The target is a bacterial acetyltransferase: HARARGLEHRVLELNAADRHNFDIAPLLERYPAAESEVFVALDERAVNYARHKLIADIRLAGYRLFDIVSPQAIVGEGVRLLGNVFVGAGCVLAGPARIGTGSWLELQVLVEEDCRVGTCSTLLAGVQLGRRVEIGQGSTLGAGSVALADTRVGRH

The starting minibinder is: DEIFERAQAVVLTLMSVPAGDEARKIRPSNLRELEREDGDVDYLFEFEGFSFNIYYLGDTFIYIRPR

Computed backbone of the complex, before any changes:
Amino acid sequence: HARARGLEHRVLELNAADRHNFDIAPLLERYPAAESEVFVALDERAVNYARHKLIADIRLAGYRLFDIVSPQAIVGEGVRLLGNVFVGAGCVLAGPARIGTGSWLELQVLVEEDCRVGTCSTLLAGVQLGRRVEIGQGSTLGAGSVALADTRVGRH
Amino acid sequence: DEIFERAQAVVLTLMSVPAGDEARKIRPSNLRELEREDGDVDYLFEFEGFSFNIYYLGDTFIYIRPR
């Protein structure tokens, strides 16, 4: 336990220029991990890197992550939302798509079959992913973007 | 103000309520500031059976609810 915390501290020191290194000890004291579900509400407008790190720390601490899914979204059978996923109104997700932890899908995003969206990615309103598209972690796709079938999109 | 707007958006999403008249039923008084440790600020949002805490850590909002 102490070694794990020491390792996290050293990693944070190596990234000392990042002003979004969060200490979650006060969160743990106030909201016990065993009794709590958490959603981290940083979107693309904040800092995707800090969001990724914070979510990882929260999960490592034992918190269960929850997803926020609009009831006006259509989430097909076999779709996997991997925690801390936001799905806005009007989205249509076809299975068996995988939406990585911490990803944020704005209004009316279309995700066709067998897509994989990496962790902490942001798909702005009206993005359309064709079949078998892969989106790398930490990517932001601008509003109305279209990725054709079998496309692999790296970080944007 | 930003915290209230974010909490309202989450509640509207969970309630399946379009913006407009129903959104106006959610008031700033539905968001209460709670006592904090170490200078961090907590809030409790309650509206018609929806309840969650908002923990403000740096410039990040963290929504917390019971398992």

All structures and effects on binding described here are computed predictions, not laboratory measurements.

## Mutant 1

Problem: Do the binder edits R6→Y, D59→H and I62→T send predicted binding up, down, or leave it flat?

Solution: Far down, so the start remains the reference, the best design so far. The edits span helix 1, a loop and strand 4, where I62 lightly touches a hydrophobic target patch including L27, V38 and I58. Polar threonine may suit that patch poorly, but the mutant cannot be placed reliably and no edit is isolated.

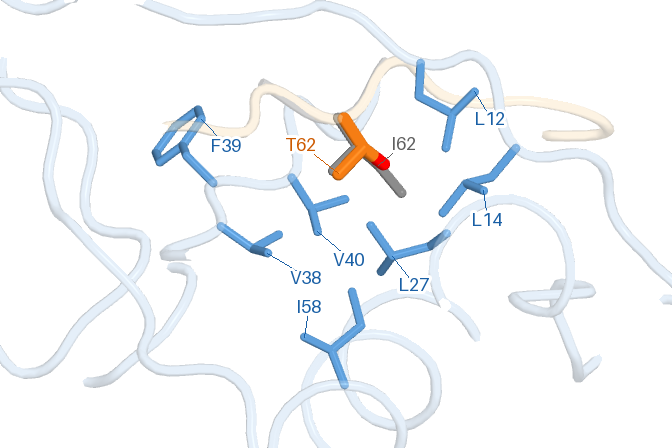
I62→T near target L27, V38, V40 and I58, with the old side chain gray, the new one orange and target residues blue. These views use one predicted model apiece and draw its polar contacts as dashes; only those that persist from model to model count as bonds in the text.

## Mutant 2

Problem: Does Y63→F leave predicted binding intact?

Solution: Yes, and it improves it greatly, making this the reference. Either ring on strand 4 packs against target F39 and A41, with the backbone hydrogen-bonded to F39. Binder L14 gains contacts with target F39, F86 and W104, while those with target S70 and P71 lapse. Removing the hydroxyl may let helix 1 settle onto this aromatic surface.

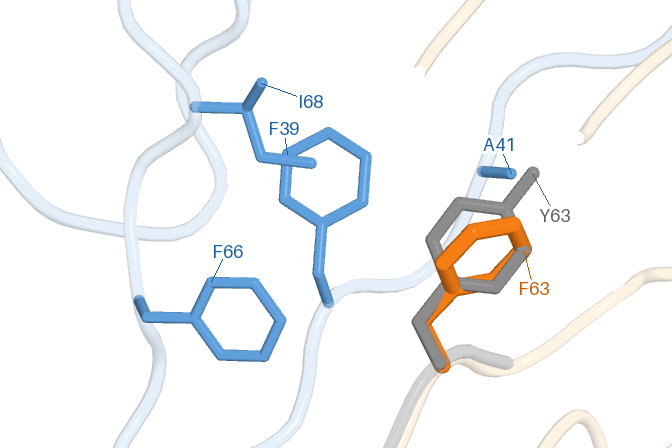
Y63→F with target F39, A41, F66 and I68.

## Mutant 3

Problem: Should I expect N53→L, L57→W and F61→A to leave binding intact, or change it?

Solution: Expect a large change for the worse. On strand 3, binder position 53 loses its hydrogen bond to target Y31, and the tryptophan meets target D18 and F22 instead of I24. Binder A61 keeps strand 4's backbone bond to target A41, but the pose shifts. Any of the edits could be responsible.

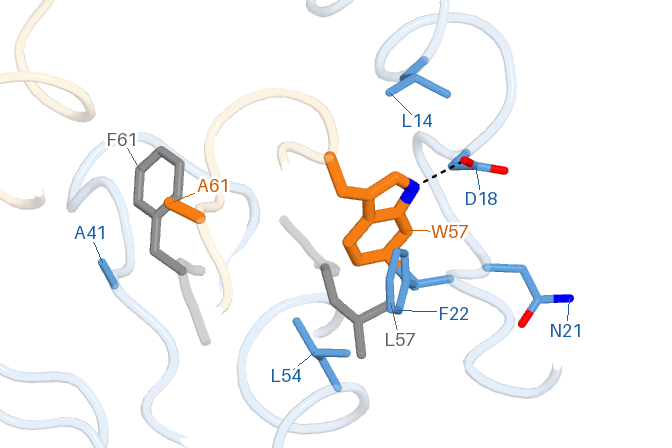
L57→W and F61→A near target D18, F22 and A41, with the old binder overlaid on the new pose.

## Mutant 4

Problem: Up, down, or flat: how does R65→E affect modelled binding?

Solution: Sharply down, with no dependable bound structure. In the reference, R65 on strand 4 forms a salt bridge with target E37 and rests against target F66. Glutamate probably turns that attraction into repulsion.

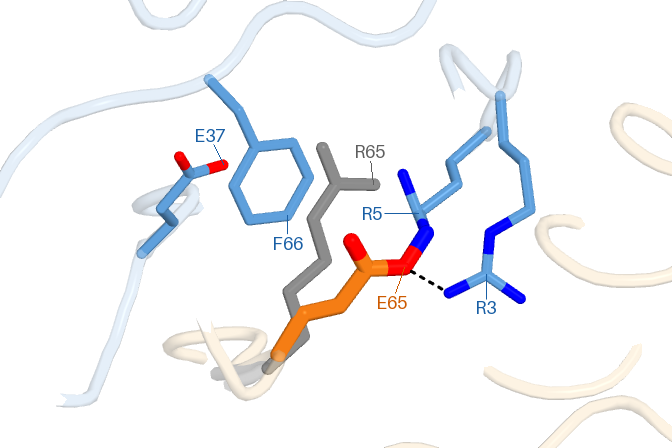
R65→E with target R3, R5, E37 and F66.

## Mutant 5

Problem: Is binding predicted to survive D42→V?

Solution: Yes, essentially untouched, and the reference keeps D42. On strand 2, valine gives up a salt bridge to target R30 and a hydrogen bond to target Y31, retaining only packing against R30. These polar links appear dispensable, perhaps because they barely repay the cost of shedding water.

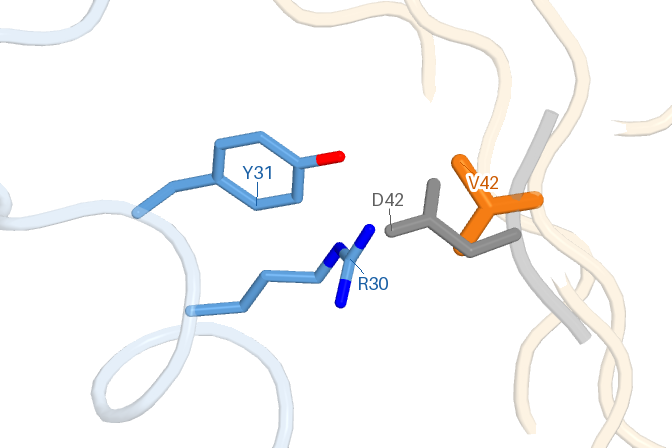
D42→V beside target R30 and Y31.

## Mutant 6

Problem: Should I expect R65→N to preserve binding, or change it?

Solution: Change it, for the worse, in the prediction. Asparagine keeps the backbone bond to target E37 and the contact with target F66, but loses the salt bridge, and some contacts elsewhere go too. A neutral residue costs less than glutamate does, suggesting that charge matters here.

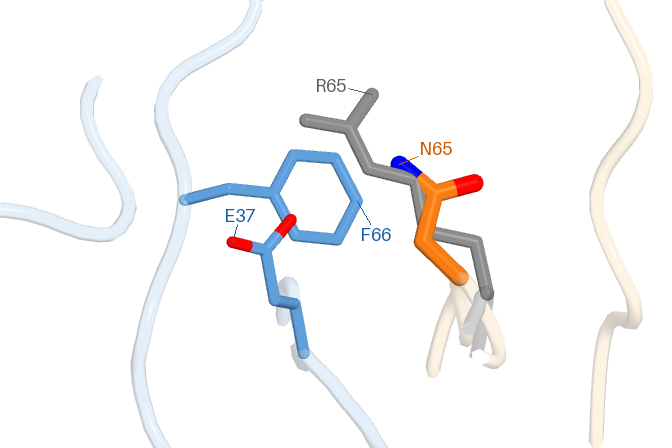
R65→N beside target E37 and F66.

## Mutant 7

Problem: With D42→L, L57→P and I64→L, is computed binding up, down, or flat?

Solution: Far down, and no trustworthy pose emerges. In the reference, D42 engages target R30 and Y31, L57 touches target I24, and I64 lies against target L27 and Y31. Proline lacks a backbone amide hydrogen and could disrupt strand 3, though its effect cannot be separated from the others.

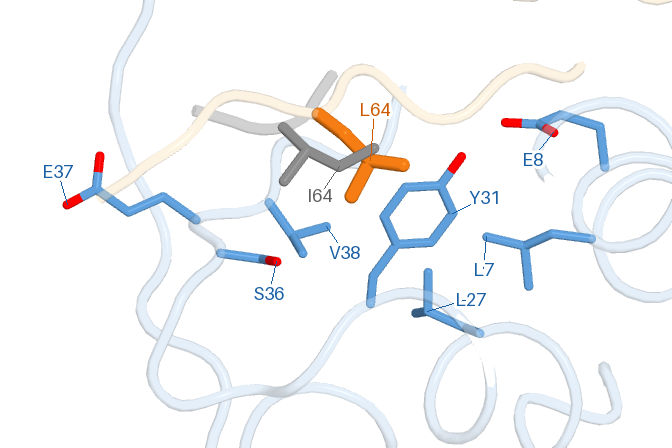
I64→L near target L27, Y31 and V38.

## Mutant 8

Problem: Does F63→Q leave predicted binding intact?

Solution: No, it impairs it severely, leaving the binder's placement uncertain. The reference's ring covers target F39 and A41, and a flexible, polar glutamine is probably a poor match for that nonpolar surface.

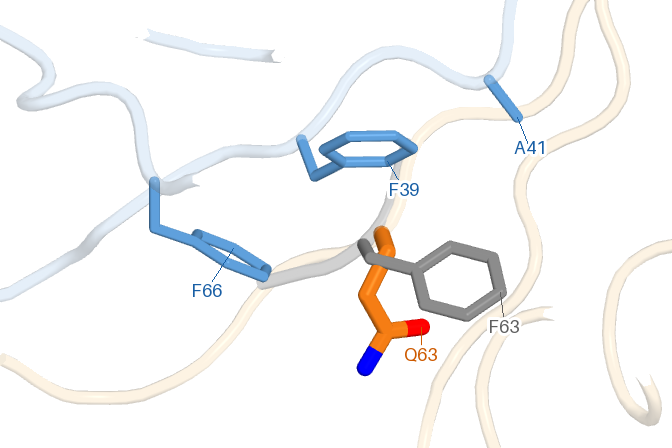
F63→Q with target F39, A41 and F66.

## Mutant 9

Problem: Should I expect R6→L, F61→W and R65→K to change binding?

Solution: No, predicted binding holds about level, and the reference stays. Binder L6 trades a salt bridge with target D43 for packing against target A41, while binder W61 keeps its backbone bond. The lysine touches target E37 and F66 without a salt bridge. Positive charge alone may suffice there, or the edits may offset one another.

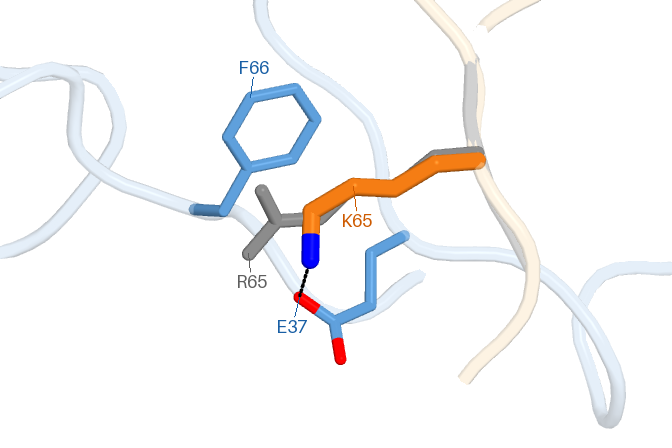
R65→K beside target E37 and F66.

## Mutant 10

Problem: Up, down, or flat: where do A9→R, E35→R and D40→V take predicted binding?

Solution: Up, and all three enter the reference. On helix 1, R9 forms a salt bridge with target E44, where alanine has no lasting contact. On strands 1 and 2, R35 sits near the like-charged target R30, and V40 loses aspartate's faint contact with target P26. The new bridge is a plausible contributor, but no mutant tests it alone.

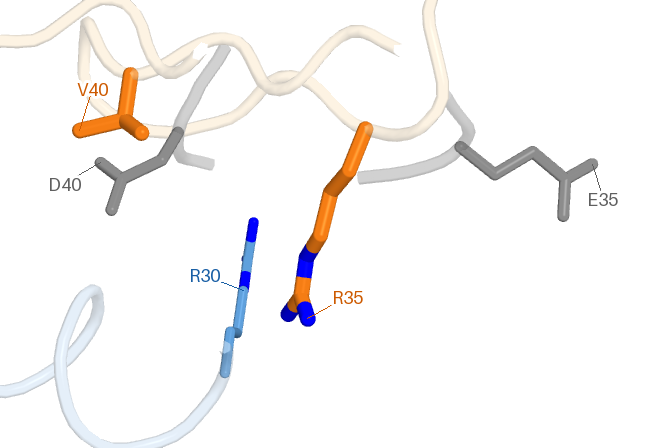
E35→R and D40→V with target R30, the old binder overlaid on the new pose.

## Mutant 11

Problem: Do Y55→L, L57→N and D59→Y leave modelled binding intact?

Solution: No, they impair it. Binder positions 55 and 57 still touch target L27 and F22, respectively, and the new loop tyrosine reaches target R19 and R45. However, the pose shifts, and binder R9 swaps target E44 for E106. The rearrangement may cost more than the added packing returns.

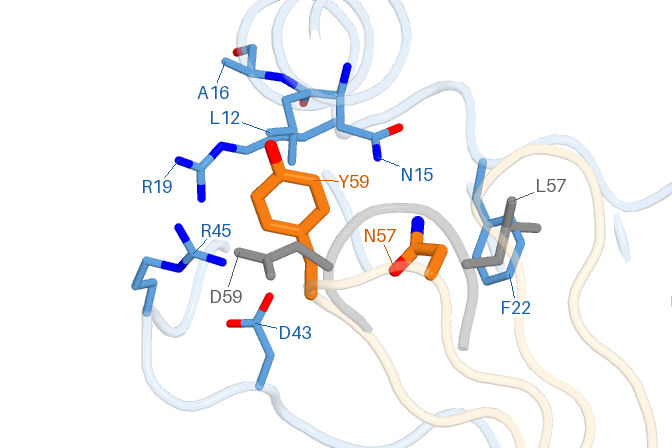
D59→Y and L57→N near target R19, F22 and R45.

## Mutant 12

Problem: Should I expect R6→Y, D42→E and F63→V to leave binding intact, or change it?

Solution: Expect a change for the worse. Binder E42 preserves the links to target R30 and Y31, but binder Y6 loses the salt bridge to target D43. The valine packs against target F66 instead of F39 and A41, and the binder moves. Losing the ring, the bridge or both could explain the drop.

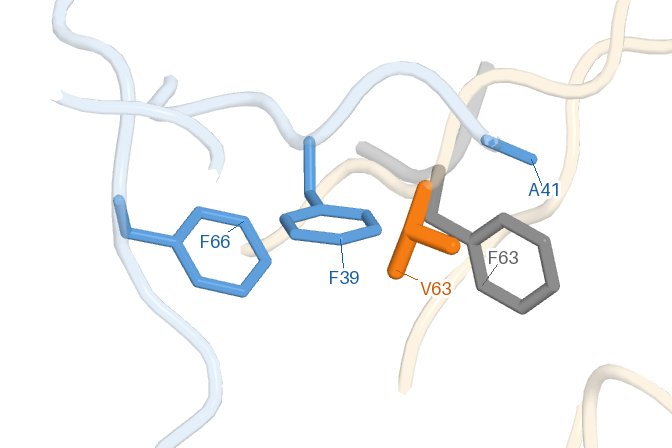
F63→V with target F39, A41 and F66.

## Mutant 13

Problem: Is predicted binding up, down, or flat with P18→L?

Solution: Up, and this becomes the reference. Proline has no stable target contact from this spot on helix 1, whereas leucine reaches target I68. The added hydrophobic contact probably helps, and leucine also fits a helix more readily.

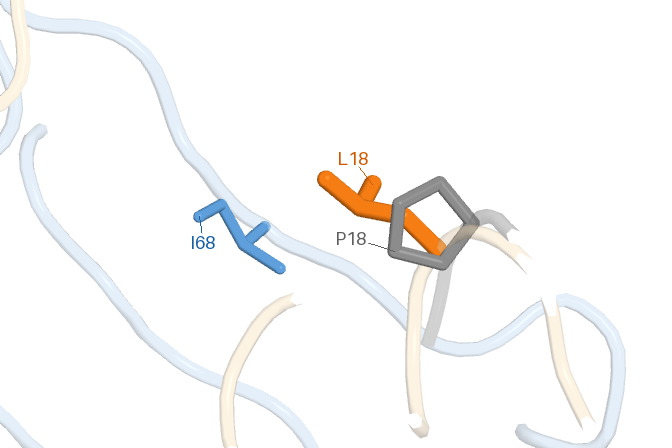
P18→L beside target I68.

## Mutant 14

Problem: Does computed binding withstand L14→N, N53→R and F61→Y?

Solution: No, it falls steeply. Binder N14 hydrogen-bonds to the backbone of target L42 but loses leucine's contacts with target F39 and I68. Binder R53 loses the hydrogen bond to target Y31, while binder Y61 keeps its backbone pairing. A polar group amid aromatic rings and the missing bond are both possible causes.

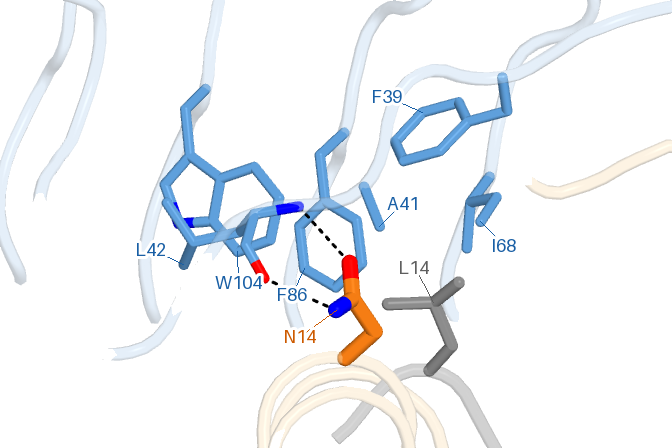
L14→N among target F39, L42, I68, F86 and W104.

## Mutant 15

Problem: Should I expect L14→V to leave binding intact, or change it?

Solution: Leave it intact, according to the prediction, and the reference keeps L14. Valine still touches target I68 but no longer reaches F39 or W104. New contacts, including binder T13 against target F86, may compensate.

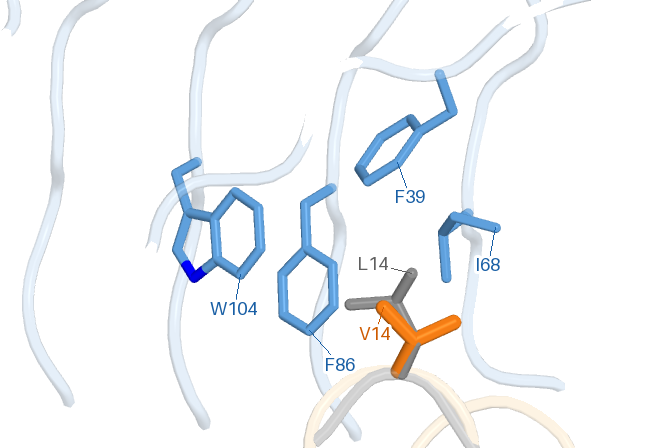
L14→V among target F39, I68, F86 and W104.

## Mutant 16

Problem: Up, down, or flat: how does T13→W affect predicted binding?

Solution: Down. On helix 1, threonine only grazes target F86 and W104, while tryptophan lies against target W104 and E106. The added contacts do not explain the loss.

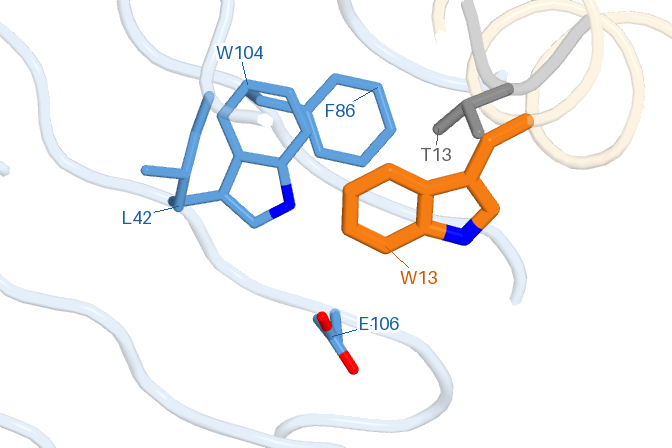
T13→W near target F86, W104 and E106.

## What the target wants

Mutant 13 is the best overall, with predicted binding far better than the start's. It carries A9→R, P18→L, E35→R, D40→V and Y63→F: DEIFERAQRVVLTLMSVLAGDEARKIRPSNLRELRREDGVVDYLFEFEGFSFNIYYLGDTFIFIRPR

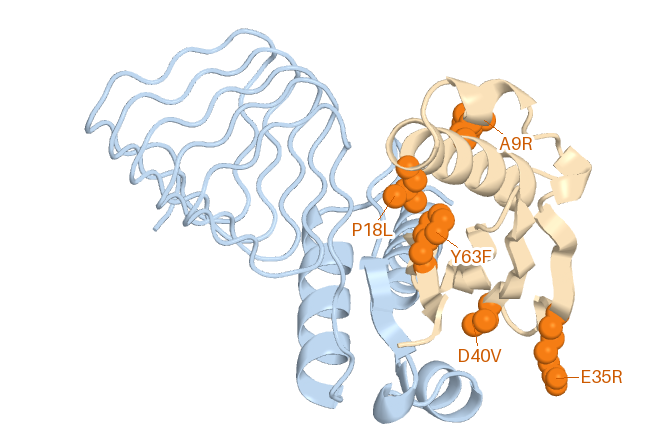
The final complex, with the target pale blue, the binder pale orange and side chains that differ from the start as orange spheres.

The predictions favor a binder whose strand 4 pairs with the target's backbone, joining binder positions 61, 63 and 65 to target A41, F39 and E37. The clearest preferences are phenylalanine at 63 and a positive side chain at 65. In the final model, binder Y55, L57, I62 and I64 cover a hydrophobic surface that includes target F22, L27, Y31 and I58. Binder N53 hydrogen-bonds to target Y31, though it is never edited alone, and binder position 42 tolerates losing its charge.

On helix 1, the predictions favor leucine at 18 and accept leucine or valine at 14, both against target I68. Arginine at 9, facing target E44, is supported only as part of a combined change. They disfavor tyrosine or glutamine at binder position 63, glutamate or asparagine at 65, and bulky tryptophan at 13.